# Side-chain replacements in a minibinder against a DUF4410 protein

The surface covered by the binder lay on a DUF4410 domain-containing protein from Myxococcota. It was formed by helices and strands, with both hydrophobic and charged side chains.

Target sequence: MEPLHHRAVPRRSLLALLFLGAAGLAMPARAEPAALASKRELPKGRPDVILDRLDLPDDLERAAQIRKQLREILKREVRRVTWGAGTGNRITYRFTVTRLTIEQQGDVVKVVCSATGRLPKGKVAKSHLSFGGPANKRSEVVRRVLEIVARGVVARLAELERERRGYN

Starting minibinder, 81 residues: MEVSEEELKEILRRLGIKDIVLYGGKIKFKVGDEVYEISVEQLQMLIEMGVENEEEVRFAFPDDEEARKAAEAVLKKLKSQ

Modelled complex:
């Protein structure tokens, strides 16, 4: 790992510009979900998705802060996906961070995060990310890694739940 | 902002990348005759952090050669726009 980075923050990103355009031109994707929905009536409303347990590694530095961040992240992420269930349904899940290491060497901070999510019927989702970023942005790198890993777990859990319920 | 799997596919399509397959939390795609693979999480991070060049890619994915090669291919297509 080379500690050679003095670039703190991207000033301008062409990828961000493509992202903005892509978001505005995502019309075809909407058409496909509507076609699939014609086979089965989509559930109305939104289920109550409840985090039953949140486990962190033992001896994690600033565990209280990380726990608070993850609760807020997970709350947002579960609302961003469809579960194949609507109003009146309750879905519980567990989330476990199996690894979270934050190591700084000079001007670089490396964050490694692994997590699993579990549904009551034994289905498991996993996500992992290792990312190196500027040490003076340590908190932002940690937060982004947590967000991406949590998003991956939640998206997979929702996929598994939809599959169990007979949806795409 | 937040980037969904469908938005990732659309970003790649706008770069002229075809043969995009999502499976098992990974994105596989072709540029020319070369096939590339990168996890959804890695590509999301690339876009959200605004990675712009090869040095930043090496910095961001220090232990994952496949992710680095895929990210470099995406950046090359972006620069050819």
């Amino acid at each position: 790992m080379e500690p050679l980075h003095h670039r703190a923050v991207p000033r301008r990103s062409l990828l961000a510009l493509l992202f903005l355009g892509a978001a505005g031109l995502a019309m075809p994707a909407r058409a496909e979900p509507a076609a699939l929905a014609s086979k089965r009536e989509l559930p109305k409303g939104r289920p109550d998705v409840i985090l039953d347990r949140l486990d962190l590694p033992d001896d994690l530095e600033r565990a209280a802060q990380i726990r608070k961040q993850l609760r807020e992240i997970l709350k947002r992420e579960v609302r961003r996906v469809t579960w194949g269930a609507g109003t009146g349904n309750r879905i519980t899940y567990r989330f476990t961070v199996t690894r979270l290491t934050i190591e700084q060497q000079g001007d670089v901070v490396k964050v490694v995060c692994s997590a699993t999510g579990r549904l009551p019927k034994g289905k498991v989702a996993k996500s992992h990310l290792s990312f190196g970023g500027p040490a003076n942005k340590r908190s932002e790198v940690v937060r982004r890694v947590l967000e991406i890993v949590a998003r991956g777990v939640v998206a997979r859990l929702a996929e598994l739940e939809r599959e169990r319920r007979g949806y795409n | 902002m937040e980037v969904s799997e469908e938005e990732l596919k659309e970003i790649l399509r706008r770069l002229g990348i075809k043969d995009i397959v999502l499976y098992g939390g990974k994105i596989k795609f072709k540029v020319g005759d070369e096939v590339y693979e990168i996890s959804v999480e890695q590509l999301q991070m690339l876009i959200e952090m605004g990675v712009e060049n090869e040095e930043e890619v090496r910095f961001a994915f220090p232990d994952d050669e496949e992710a680095r090669k895929a990210a470099e291919a995406v950046l090359k297509k972006l620069k050819s726009q």

All structures and binding effects described here came from computation, and none was measured. Each mutant was compared with the parent, the best design up to that point, and replacements were always made in the binder.

## Leu8Gly/Gln44Met

Leu8 lay in the binder's first helix and Gln44 in its second. Neither had assignable contacts, because the starting design could not be placed reliably on the target. The predicted effect was strongly positive, and this mutant became the parent.

Met44 rested against target Ile148, while Gly8 made no consistent contact. A flexible, nonpolar methionine probably suited the isoleucine better than a polar amide did, although the glycine may also have contributed.

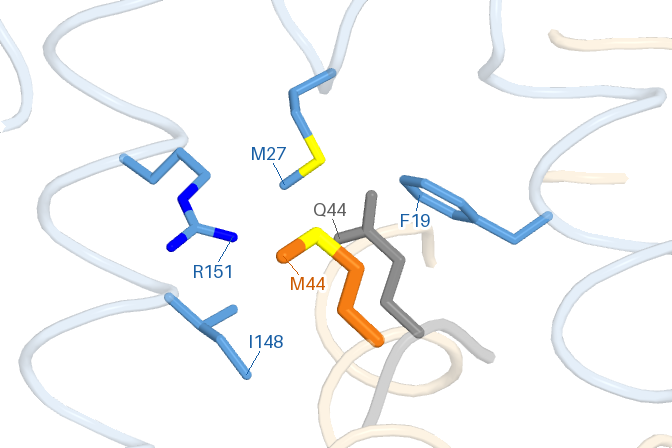
Gln44Met near target Phe19, Met27, Ile148 and Arg151, with the old binder laid onto the new pose (old side chain gray, new one orange, target residues blue). Throughout, dashed lines are the polar contacts of just the one model drawn; the discussion ignores those that don't recur across predictions.

## Ile47Val/Met49Thr

Both positions were in the second helix. Ile47 touched target Leu15 and Phe19, and Met49 reached target Phe131, Glu140, Val141 and Arg144. The pair had a large negative predicted effect.

The binder moved, with Val47 retaining only Phe19 and Thr49 only Phe131. Binder Glu2 also approached the like-charged target Glu159. The shorter side chains probably left hydrophobic surface uncovered.

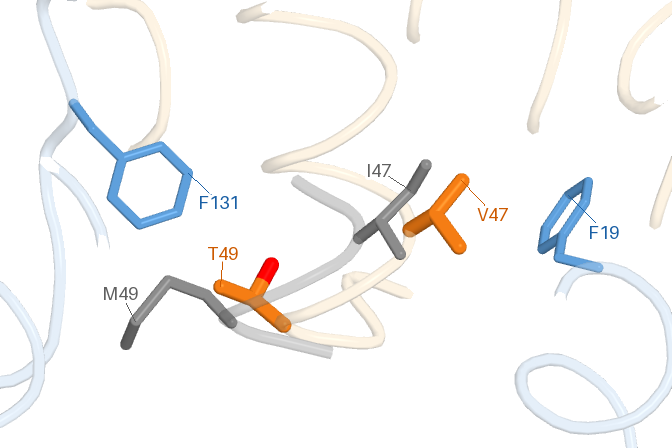
Met49Thr and Ile47Val with target Phe19 and Phe131, the old binder laid onto the new pose.

## Lys9Ile/Ala60Ile

Lys9, in the first helix, had no regular partner on the target. Ala60, in the third, lay against target Phe131 and formed a backbone-to-backbone hydrogen bond with target Gly132. The predicted effect was markedly negative.

Ile60 kept both interactions and Ile9 added none, but the binder changed position, and its Glu2 paired with target Arg80. These contacts did not explain the loss. A branched side chain may have been awkward where the backbones met so closely.

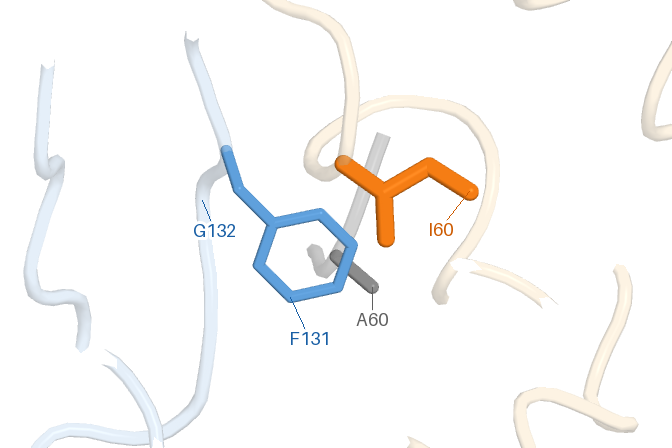
Ala60Ile beside target Phe131 and Gly132.

## Leu75Asp/Gln81His

Neither Leu75, in the fourth helix, nor the terminal Gln81 consistently touched the target. Replacing them gave a strongly negative predicted effect.

The new residues made no lasting contact either, though the binder sat differently. The cause may have been internal, since aspartate is a poor helix former and its charge is costly wherever a leucine helps hold a fold together.

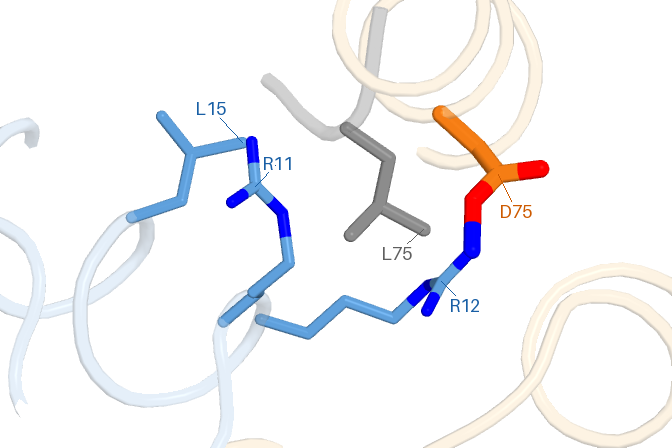
Leu75Asp with target Arg11, Arg12 and Leu15.

## Met44Lys/Ala60Arg

This mutant placed positive charges at Met44, which touched target Ile148, and Ala60, which met target Phe131 and Gly132. The predicted effect was negative and large.

No reliable binding arrangement was found. Either charge could have been unwelcome beside hydrophobic residues, particularly on a surface already bearing several arginines.

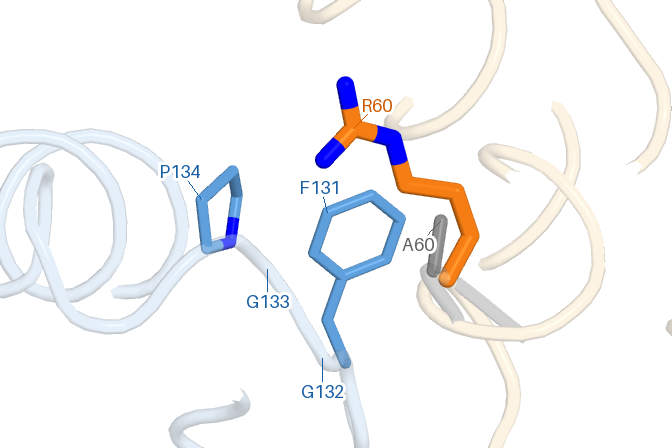
Ala60Arg with target Phe131, Gly132, Gly133 and Pro134.

## Lys9Ala/Met45Ala

Lys9 had no regular target partner, whereas Met45, in the second helix, touched target Leu129, Phe131, Arg144 and Val145. The predicted effect was essentially neutral, and the parent was retained.

Ala45 still met Leu129 and Phe131, and Ala9 stayed free of the target. As the binder resettled, its Val51 reached Phe131 and its Met49 left target Glu140. This adjustment, with alanine's strong helix preference, may have offset the lost bulk.

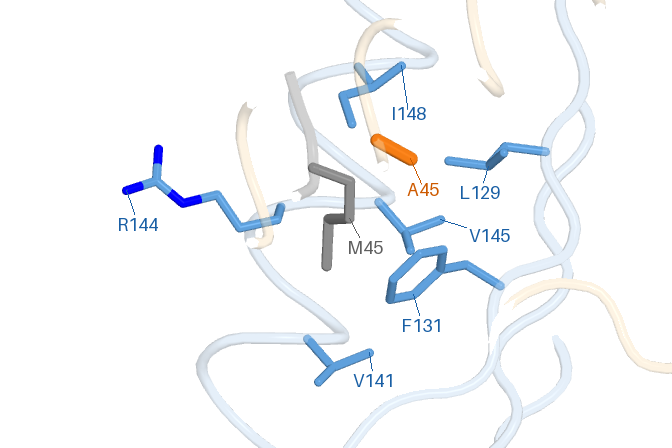
Met45Ala among target Leu129, Phe131, Val141, Arg144, Val145 and Ile148.

## Met45Val/Ala60Leu

Met45 and Ala60 both contacted target Phe131, the methionine also reaching the target helix at Arg144 and Val145. Here the predicted effect was sharply negative.

The mutant could not be positioned with any certainty. Valine branches next to the backbone and favors helices less than methionine or alanine does, while leucine may have crowded the backbone hydrogen bond at position 60. Either could have been responsible.

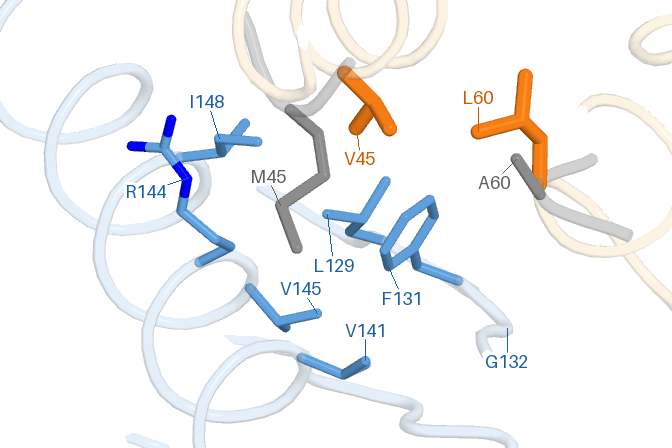
Met45Val and Ala60Leu with target Leu129, Phe131, Gly132, Val141, Arg144, Val145 and Ile148.

## Phe59His/Ala60Val

These neighbors in the third helix faced the target's strands, Phe59 at Val108 and Ala60 at Phe131 and Gly132. A negative effect was predicted.

Both new residues kept those partners. Elsewhere, binder Val3, Glu5 and Leu15 gained contacts with target Leu17, Gly24 and Leu14, respectively. The contacts alone did not account for the decline, but a polar histidine may have covered Val108 less well, or valine may have been too bulky at position 60.

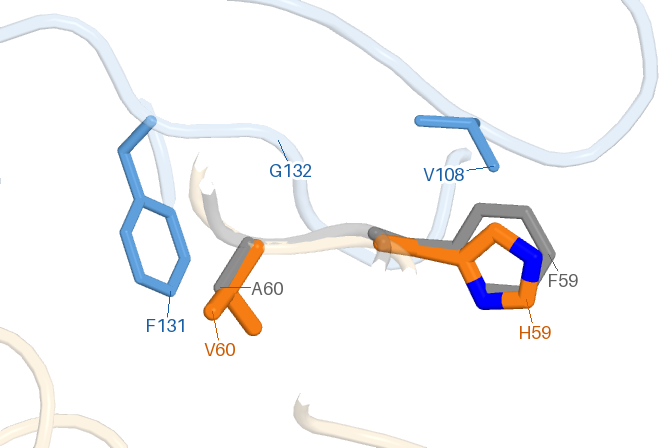
Ala60Val and Phe59His with target Val108, Phe131 and Gly132.

## Ile20Tyr/Ile47Val

Ile20, in the binder's first strand, made no persistent target contact, and Ile47 lay against target Leu15 and Phe19. The predicted effect was negligible, so the parent stayed.

Tyr20 found no partner, and Val47 kept both of the isoleucine's. In the altered placement, binder Glu7 formed a salt bridge with target Arg80, while binder Glu2 met the like-charged target Glu159. Since valine was tolerated here, Met49Thr became the likelier cause of the loss in Ile47Val/Met49Thr.

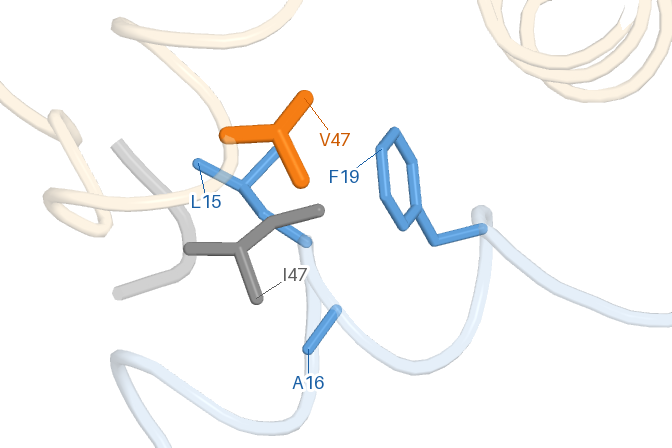
Ile47Val beside target Leu15, Ala16 and Phe19.

## Glu48Trp/Met49Trp

In the second helix, Glu48 formed a salt bridge with target Arg144 and touched target Ile148. Met49 spanned target Phe131, Glu140, Val141 and Arg144. The double tryptophan had a strongly negative predicted effect.

Trp48 touched Arg144 but could not pair with its charge, and Trp49 met target Phe131, Pro134, Lys137 and Val141. The binder was displaced, its Leu78 leaving target Leu14. The lost salt bridge and the bulk of adjacent rigid rings were both plausible causes.

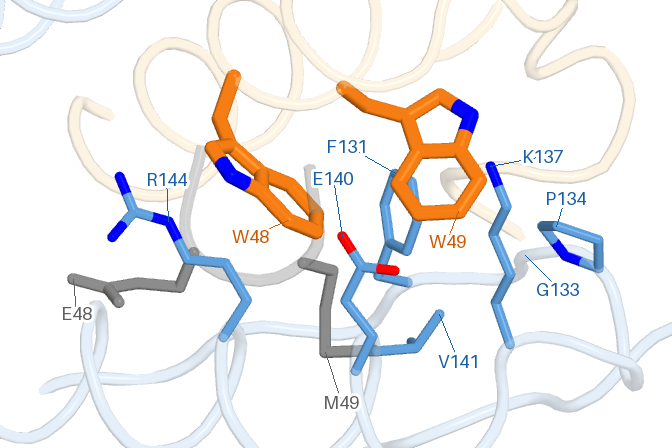
Met49Trp and Glu48Trp with target Phe131, Gly133, Pro134, Lys137, Glu140, Val141 and Arg144, the old binder laid onto the new pose.

## Glu41Thr/Gly50Asp

Glu41, in the second helix, hydrogen-bonded to target Ser127 and lay along target Leu129 and Ile148. Gly50, in the following loop, had no stable contact. The predicted effect proved negative.

Thr41 kept the nonpolar contacts but bonded to the backbone of target His128 instead. Asp50 and the backbone of binder Val51 both engaged target Arg11, the former through a salt bridge, while the repositioned binder lost its contact between Leu78 and target Leu14. The new bonds may not have repaid the loss of glutamate's reach or glycine's backbone freedom.

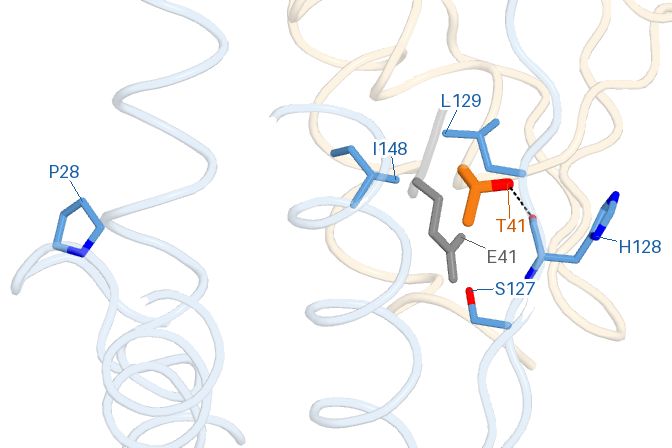
Glu41Thr with target Pro28, Ser127, His128, Leu129 and Ile148.

## Met45Trp/Phe59Leu

Met45 lay between target Leu129 and Phe131 on one side and Arg144 and Val145 on the other. Phe59 covered target Val108. The outcome was a large negative predicted effect.

Leu59 still touched Val108. Trp45 lost Leu129 but added target Val141, Ile148 and a hydrogen bond to the Gly132 backbone. As the binder moved, its Gln42 and Pro62 reached Phe131, its Glu41 lost target Ser127, and its Met49 exchanged target Phe131 and Glu140 for Gly133. The large ring may have made its contacts at its neighbors' expense.

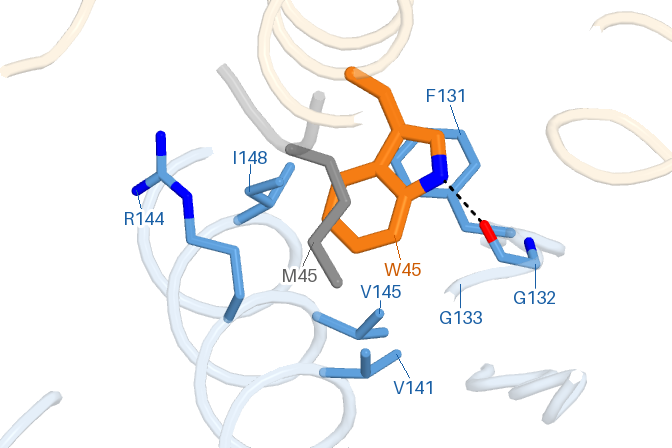
Met45Trp among target Phe131, Gly132, Gly133, Val141, Arg144, Val145 and Ile148.

## Ile47His/Gly50Trp

Ile47 contacted target Leu15 and Phe19, while the loop residue Gly50 had no regular partner. Together the replacements were strongly negative in their predicted effect.

His47 lost Phe19 and Trp50 gained no steady partner, although the movement brought binder Glu7 into a salt bridge with target Arg80. Histidine was probably a poor match for this hydrophobic patch. As with Gly50Asp, the loop may also have needed its glycine.

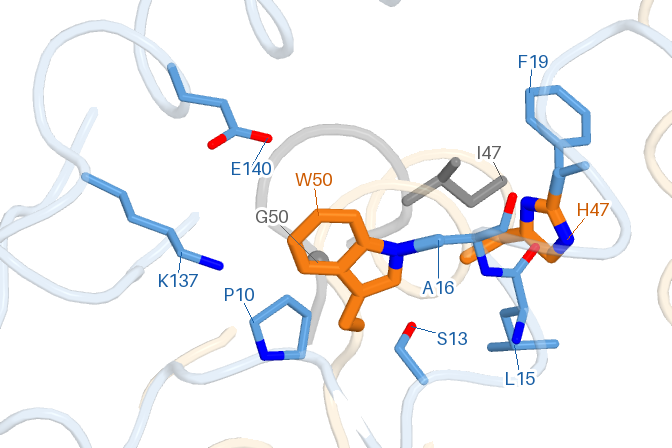
Ile47His and Gly50Trp with target Pro10, Ser13, Leu15, Ala16, Phe19, Lys137 and Glu140, the old binder laid onto the new pose.

## Glu2Asp/Pro62Phe

Glu2, near the binder's amino terminus, had no consistent contact. Pro62, in the loop after the third helix, touched only target Lys110. The predicted effect was positive, and the mutant became the new parent.

Phe62 kept Lys110 and extended across target Ser130, Phe131 and Gly132. Asp2 touched target Ala155 and Glu159, despite sharing the latter's charge. With the binder reseated, its Met1 backbone bonded to Glu159 and its Val51 reached Phe131, while its Asp63 and Leu78 lost target Lys110 and Leu14, respectively. The ring's wider coverage of the strand was a likely benefit, but neither replacement was tested alone.

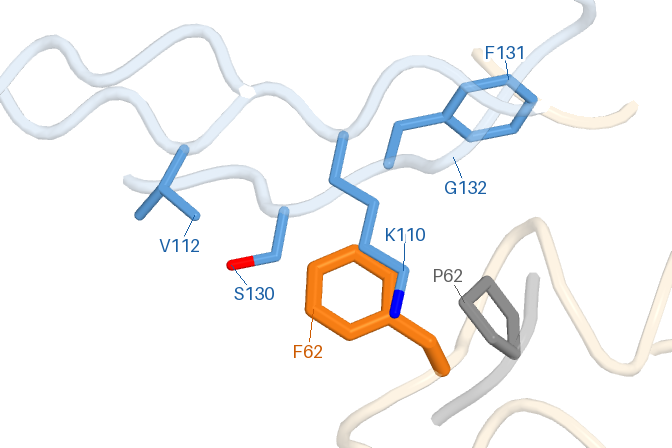
Pro62Phe with target Lys110, Val112, Ser130, Phe131 and Gly132.

## Met44Leu/Phe62Tyr

Met44 rested on target Ile148, and Phe62 lay across target Lys110, Ser130, Phe131 and Gly132. The predicted effect was about nil, and the parent was kept.

Leu44 only grazed Ile148. Tyr62 retained Lys110 and hydrogen-bonded to Ser130 but gave up Phe131 and Gly132, and binder Glu5 approached the like-charged target Glu159. The hydrogen bond may have compensated for reduced packing.

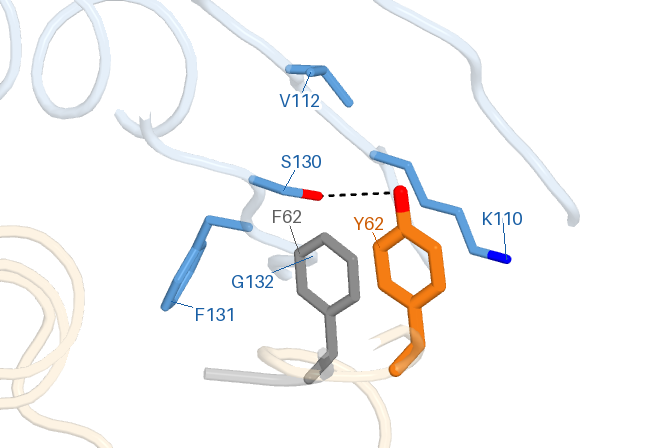
Phe62Tyr with target Lys110, Val112, Ser130, Phe131 and Gly132.

## Glu7Arg/Glu52Ile

In this parent, Glu7 of the first helix formed a salt bridge with target Arg80, and the loop residue Glu52 brushed target Arg11 and Arg12. The predicted effect was severely negative.

No dependable model of the complex emerged. Arg7 would probably have repelled Arg80, and Ile52 removed a negative charge near other arginines, so either could have undermined the electrostatic match.

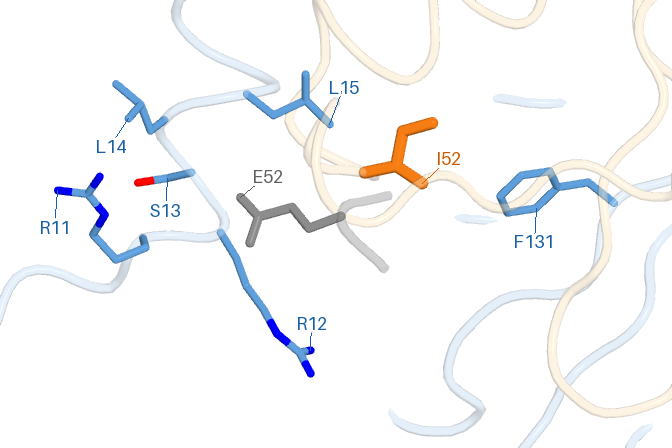
Glu52Ile with target Arg11, Arg12, Ser13, Leu14, Leu15 and Phe131, the mutant laid onto the parent's pose.

## Met45Tyr/Ala60His

Met45 now touched target Leu129, Phe131, Val141, Arg144, Val145 and Ile148, while Ala60 held its place at target Phe131 and Gly132. Introducing the rings had a large negative predicted effect.

The binder's placement became uncertain. Crowding around Phe131 was a reasonable inference, consistent with Met45Trp and every earlier enlargement of Ala60, though all of those had accompanied other replacements.

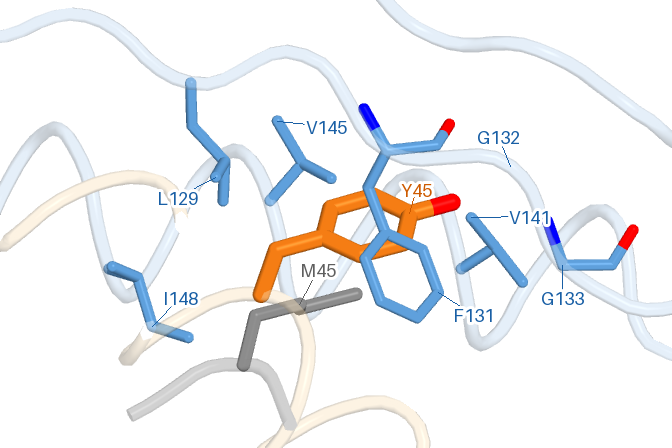
Met45Tyr with target Leu129, Phe131, Gly132, Gly133, Val141, Val145 and Ile148, the mutant laid onto the parent's pose.

## The resulting design

The best design carried Glu2Asp/Leu8Gly/Gln44Met/Pro62Phe. Its predicted binding was far better than that of the starting design, and its interface was modelled with confidence.

Final sequence: MDVSEEEGKEILRRLGIKDIVLYGGKIKFKVGDEVYEISVEQLMMLIEMGVENEEEVRFAFFDDEEARKAAEAVLKKLKSQ

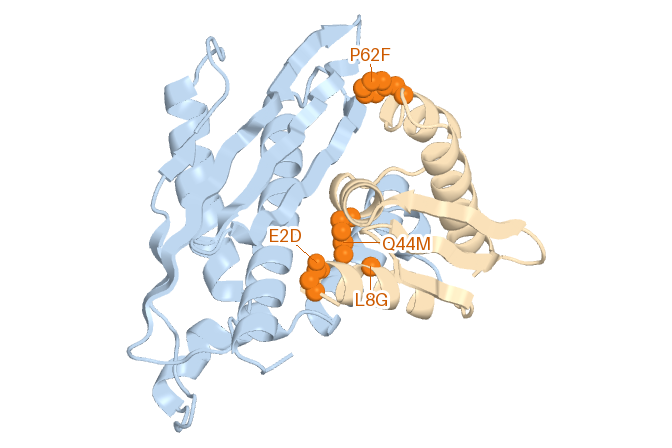
The final complex, with the target pale blue, the binder pale orange and side chains that differ from the start shown as orange spheres.

## What the predictions favored

The predictions favored hydrophobic coverage of target Phe131 and the neighboring helix through Ile148, carried largely by the binder's second helix. Methionine suited binder positions 44, 45 and 49. Leucine was tolerated at 44 and alanine at 45, whereas mutants with valine or large rings at 45, or threonine or tryptophan at 49, fared poorly. Position 47 accepted isoleucine or valine against target Phe19.

Along the target's strands, the preferred binder residues were phenylalanine at 59, alanine at 60 and phenylalanine or tyrosine at 62. Every mutant with a larger residue at 60, where the backbone bonded to target Gly132, was predicted to bind less well.

Around this core, the models favored binder Glu7 opposite target Arg80, Glu48 opposite target Arg144 and Arg151, and Glu41 at target Ser127, with Gly50 and Leu75 left intact. Because replacements came in pairs, these preferences remained inferences. Taken together, they argued against adding positive charge, placing polar groups on hydrophobic patches, or forcing bulk into places where the chains already fitted closely.